# A nanobody against a TGS domain-containing protein

The target was a TGS domain-containing protein from an Elusimicrobiota bacterium.

Target sequence: MKPLPVDATPIDFAYTIHTDIGNTCIGAKVNNKMVRLDQPLKSGDICEIVTRRNSAPKKDWLGTVKTAGARSHIRKYLREHGQPEE

Starting nanobody, numbered sequentially rather than by an antibody scheme: DVQLVESGGGLVQAGGSLRVSCAASGRTSSIDVMGWFRQAPGKEREFVAAINLRYLVLYYADSVKGRFTISRDSAKNTVYLQMNSLKPEDTAVYYCAARLGGSSDLPYDEGEYDYWGQGTQVTVSS

Modelled complex:
């Protein structure tokens, strides 16, 4: 698992675990509190990823994520699955 | 070996809540996923929820859409399924299952799991 850049989001973290975890992510808990998926993570945060079967990444995540890896996975999913809503 | 014991099932009115528990004992240090499945009469057993204990990832079936929450206690040997806004279609035997580490597959298929509990009945009346 590669280190995350400054201001990486829970979505970025989810993709470092596994592509399918990133793609099906619907929420995150940071230090036992539910947070927005665009909330930057800080050093020492304990991040728990919430997923739901058959969920998909959203196009607006491309403006949220901070890592090239996450952007690449999101673009690939959207290209392969028929251009879901913006 | 691992033993799983479910508890907390019962009869509840539609719209109500119930929490079921699964206590793991034995050689639990190798468990990387604990999950919940359910089986209604005449139906196939279906995935409900799971937690990956190493990466703290929670997984939910689409059918429980925000109504159920999986959690664990601080000792990490017990998992809970909090079931809110219960509907008659949630009536089933709820089974706890555990997967030993070493697989990278997602925890949705019952074939991923090495140990199973005896089940606890949840009945939701209309």

All structures and outcomes here are computed predictions, and none was checked by experiment.

## CDR3 and the target's charged residues

The first variant made two replacements in the nanobody's CDR3, L to P at position 106 and D to G at position 109. Per the model, affinity was probably about unchanged. L106 had rested against the target's D20, and D109 had formed a salt bridge with the target's R53. Both contacts disappeared, suggesting that neither was essential. The starting design remained the template, the best design so far.

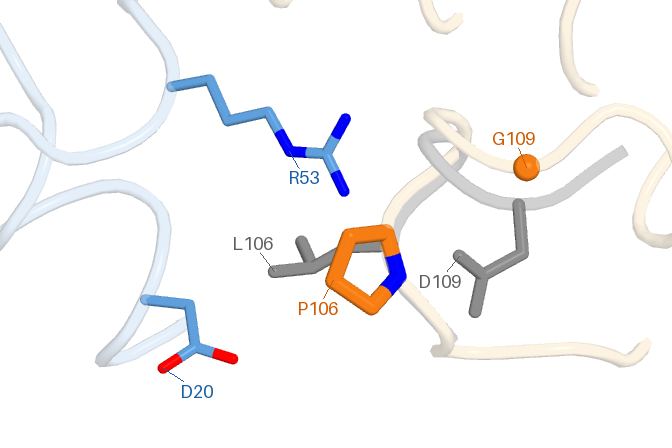
Replacements at 106 and 109 near target D20 and R53, with old side chains gray, new ones orange and target residues blue. Dashes in these pictures mark polar contacts in a single prediction; a bond that most other predictions lack is treated as absent in the text.

## CDR2 beside the target's helix

Replacing Y with L at position 55 greatly improved predicted binding. The tyrosine had packed against the target's M1 and helical I17, whereas the leucine only grazed I17. The reduced contact did not explain the gain, though a smaller aliphatic side chain may have fitted more comfortably. This variant became the template.

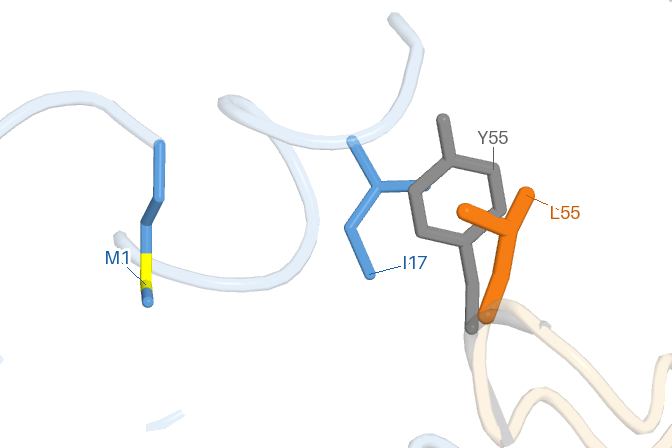
Y to L at 55, with target M1 and I17.

Given L back to Y at position 55 and L to I at position 56, the model expected much weaker binding. L56 had packed against the target's E48 and made a backbone hydrogen bond with its I49, but now no reliable binding arrangement emerged. Undoing the previous gain probably contributed, and isoleucine's branch near the backbone may also have fitted poorly. The template stayed.

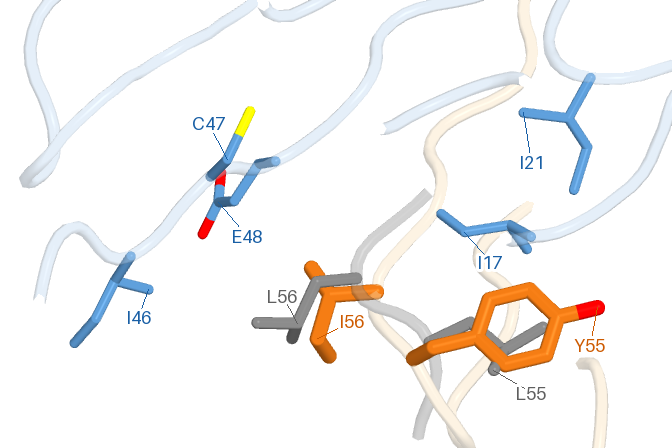
Replacements at 55 and 56, with target I17, I21 and I46 to E48.

## The aromatic residues at 108 and 59

Upon replacement of Y with K at position 108, the modelled complex formed far less readily. The tyrosine had lain against the target's R53, and the lysine variant found no dependable placement. Aromatic rings pair well with arginine, while a second positive charge could repel it.

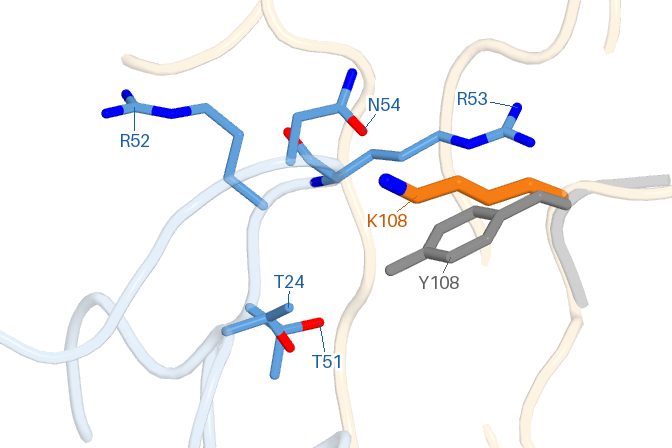
Y to K at 108, overlaid on the template's pose near target T51 to N54.

When Y to T at position 59 was introduced into the template's CDR2, predicted binding declined sharply. Y59 had only brushed the target's I21 and T51, yet with threonine the model could not settle on a complex. Such light contacts did not account for the loss, so the ring may have supported the nanobody's own structure.

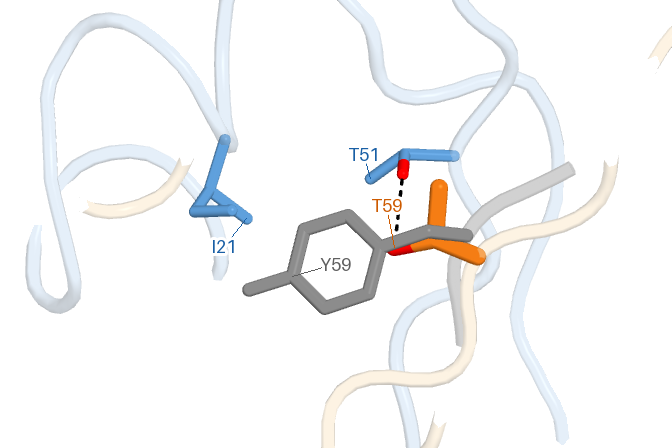
Y to T at 59, with target I21 and T51.

For Y to N at position 59 together with Y to V at position 108, the computed direction of binding was steeply downward. The rings that had met the target's I21, T51 and R53 gave way to small side chains, and the docking became uncertain. Either replacement could have been responsible.

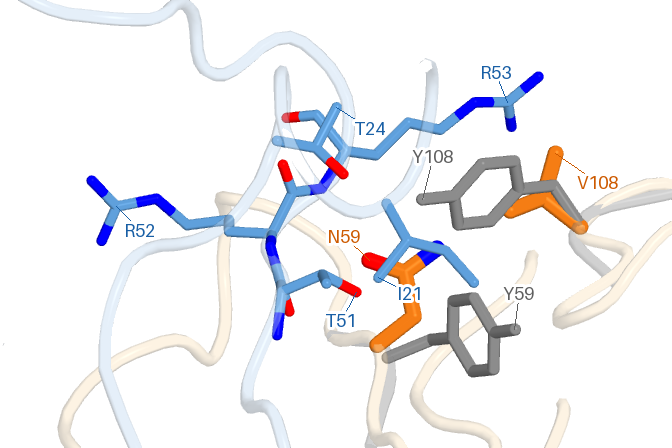
Replacements at 59 and 108, overlaid on the template's pose near target I21 and T51 to R53.

Per the model, Y to W at position 59 probably lowered affinity a great deal. Tryptophan kept an aromatic ring where tyrosine had grazed the target's I21 and T51, but gave no convincing complex. With both smaller and larger residues faring poorly, the position seemed to need tyrosine's particular shape or chemistry.

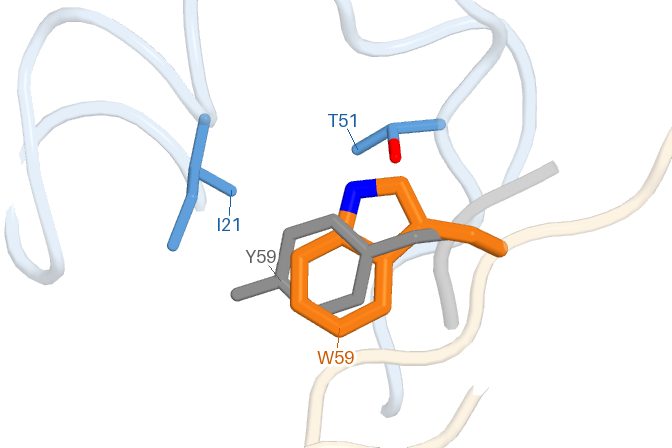
Y to W at 59, with target I21 and T51.

## CDR2 along the target's strand and helix

Combining V to M at position 57 with Y to H at position 108 greatly reduced predicted binding. V57 had packed against the target's I21 and Y108 against its R53, but the variant could not be placed reliably. Methionine may have been too long, or histidine a poor substitute for tyrosine; their effects could not be separated.

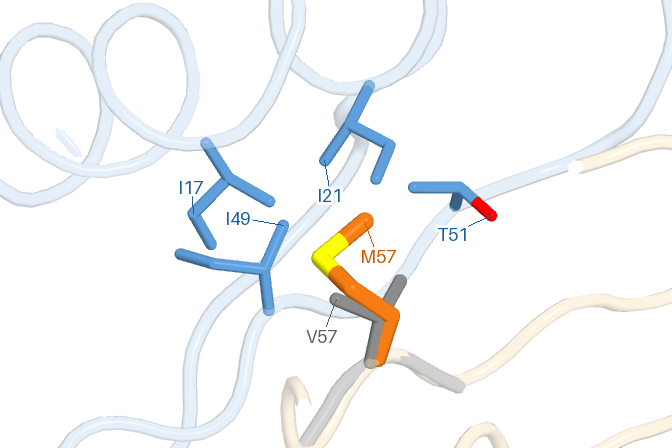
V to M at 57, overlaid on the template's pose near target I17, I21, I49 and T51.

Given L to P at position 58, the model expected severely diminished binding. L58 had packed on the target's V50 and hydrogen-bonded through its backbone to I49 and T51, pairing with the target's strand. Proline lacks a backbone NH and distorts strands, which likely explained why no credible complex remained.

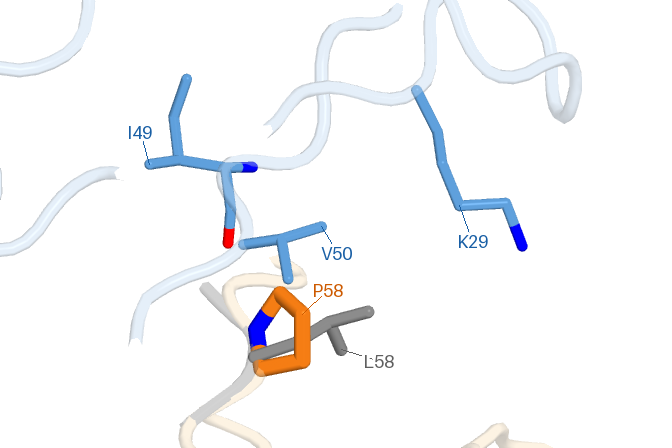
L to P at 58, overlaid on the template's pose near target K29, I49 and V50.

With V to Y at position 57 and L to H at position 106, the predicted complex formed much less readily. The old residues had touched the target's I21 and D20, respectively, while the new pair left the binding arrangement unresolved. Crowding by the tyrosine was plausible, although histidine could have contributed.

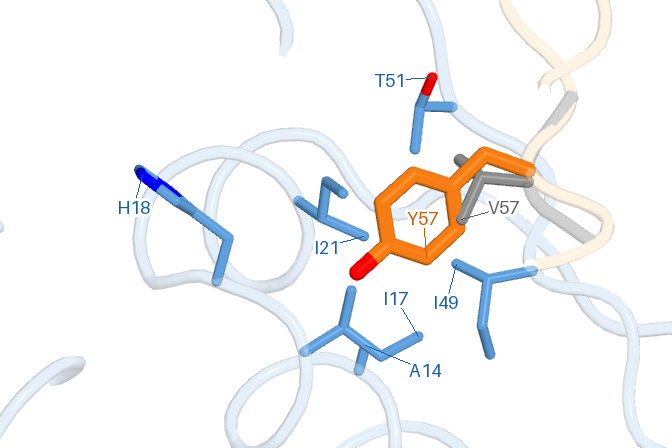
V to Y at 57, overlaid on the template's pose near target I17, H18, I21 and I49.

## CDR3 at R53 and the CDR2 side chains

When Y to F at position 108 entered the template, modelled binding fell steeply. Phenylalanine still packed against the target's R53, and the nanobody's V57 even gained a contact with the target's I49. The contacts thus offered no explanation, but the result pointed to a role for the tyrosine hydroxyl.

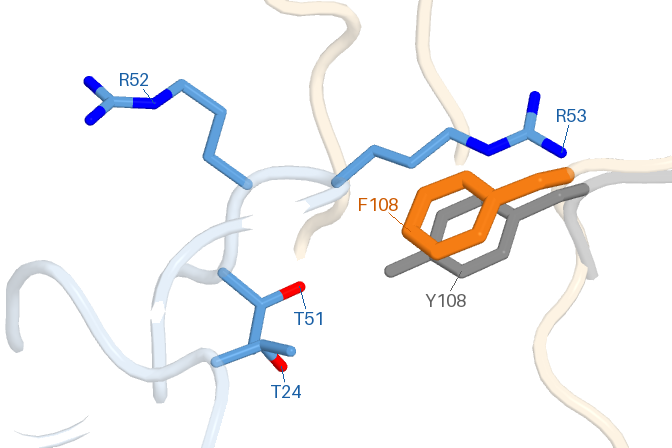
Y to F at 108, with target T24 and T51 to R53.

For L to M at position 55 plus Y to W at position 59, predicted binding went sharply down. The original residues had lightly touched the target's I17, I21 and T51, and the variant had no trustworthy docking. W59 alone had already done this, so little could be learned about methionine.

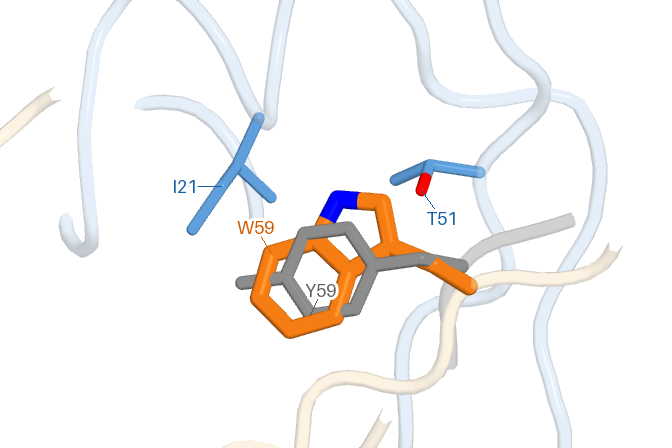
Y to W at 59, with target I21 and T51.

Per the model, L to S at position 56 with Y to K at position 108 probably cost much of the affinity. No reliable complex formed. Serine offered less surface than leucine for packing against the target's E48, but K108, which replaced the ring on the target's R53, had been sufficient for a large loss.

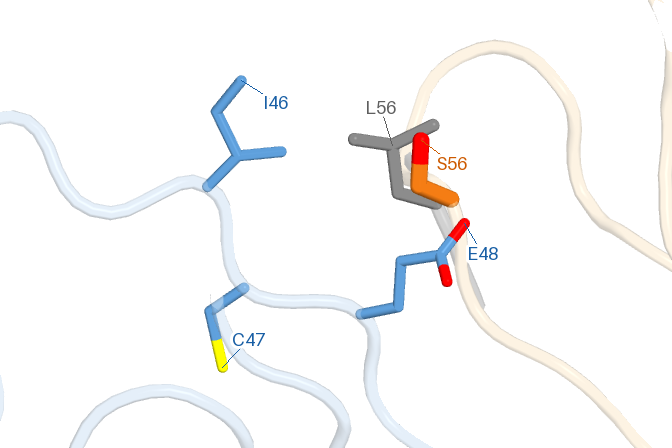
L to S at 56, overlaid on the template's pose near target I46, C47 and E48.

On its own, L to P at position 106 did essentially nothing to predicted binding. Leucine's packing against the target's D20 dwindled to a glancing touch. As in the first variant, this contact seemed dispensable, and the template kept L106.

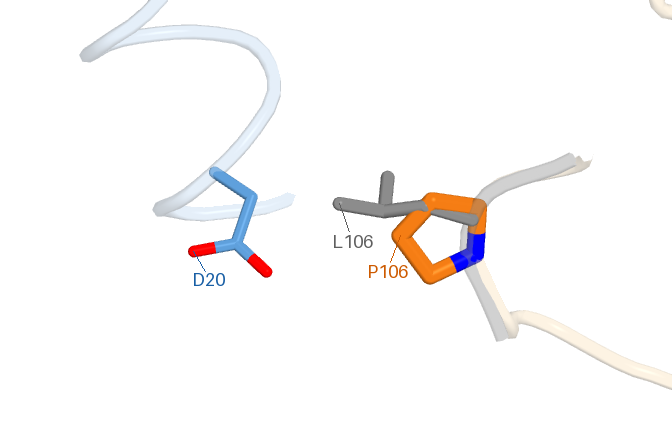
L to P at 106, with target D20.

Given Y to I at position 108, the model expected far poorer binding. Packing against the target's R53 gave way to an uncertain placement. Isoleucine was hydrophobic but had neither ring nor hydroxyl, reinforcing the apparent need for tyrosine itself.

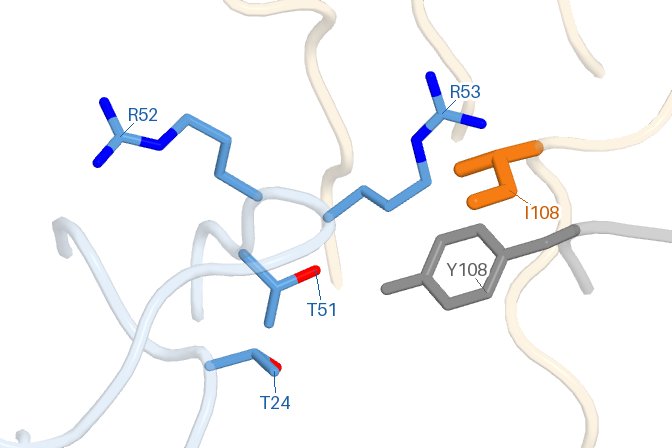
Y to I at 108, with target T24 and T51 to R53.

Upon V to F at position 57 and L to H at position 106, the computed complex formed far less readily. Where the template had contacted the target's I21 and D20, no clear arrangement survived. Every larger residue at 57 had accompanied a large loss, hinting at limited room, but none was tried alone.

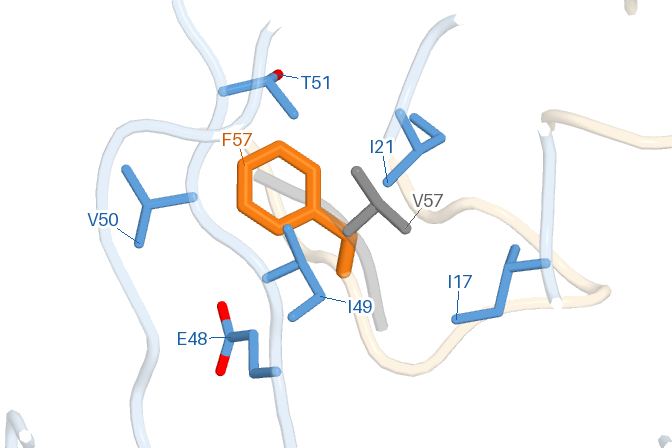
V to F at 57, with target I17, I21 and E48 to T51.

## Loop positions outside the contact surface

When L to F at position 53 and D to N at position 114 were introduced, predicted binding improved. Neither nanobody position, in CDR2 and CDR3 respectively, touched the target consistently before or after. Altered loop packing or the loss of a negative charge might have helped indirectly, but neither replacement could be credited alone. This variant became the template.

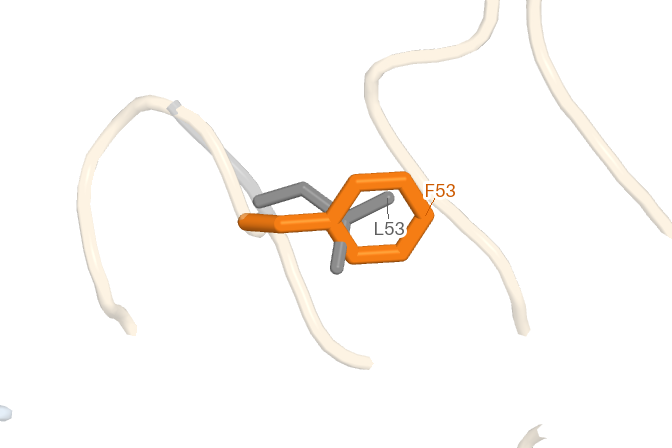
L to F at 53, with no target residue close enough to be drawn.

## What the target wants from a binder

That last template was the best design, carrying F53, L55 and N114. It was predicted to bind far better than the start, with moderate confidence in the modelled interface.

Final sequence: DVQLVESGGGLVQAGGSLRVSCAASGRTSSIDVMGWFRQAPGKEREFVAAINFRLLVLYYADSVKGRFTISRDSAKNTVYLQMNSLKPEDTAVYYCAARLGGSSDLPYDEGEYNYWGQGTQVTVSS

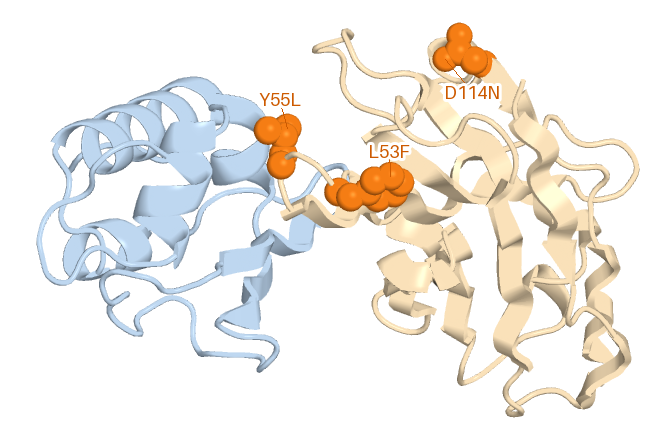
The final complex, with the target pale blue, the nanobody pale orange and side chains differing from the start as orange spheres.

The predictions favored a binder that paired with the target's strand. The backbones of nanobody L56, L58 and Y60 hydrogen-bonded to target I49, T51 and R53, while their side chains covered E48 and V50. Against the target's helix, modest aliphatic residues were preferred: leucine at 55 on I17 and, less certainly, valine at 57 on I21.

The model also favored tyrosine at 108, against target R53, and at 59, despite its sparse contacts. Nanobody D62 formed a salt bridge with target R52 in the final complex, though its importance was never tested. Position 106 tolerated proline, and F53 and N114 were favored as a pair.

The predictions argued against proline at 58, a return to tyrosine at 55 and every replacement tried at 59 or 108. More tentatively, they disfavored extra bulk at 57 and giving up the leucine at 56.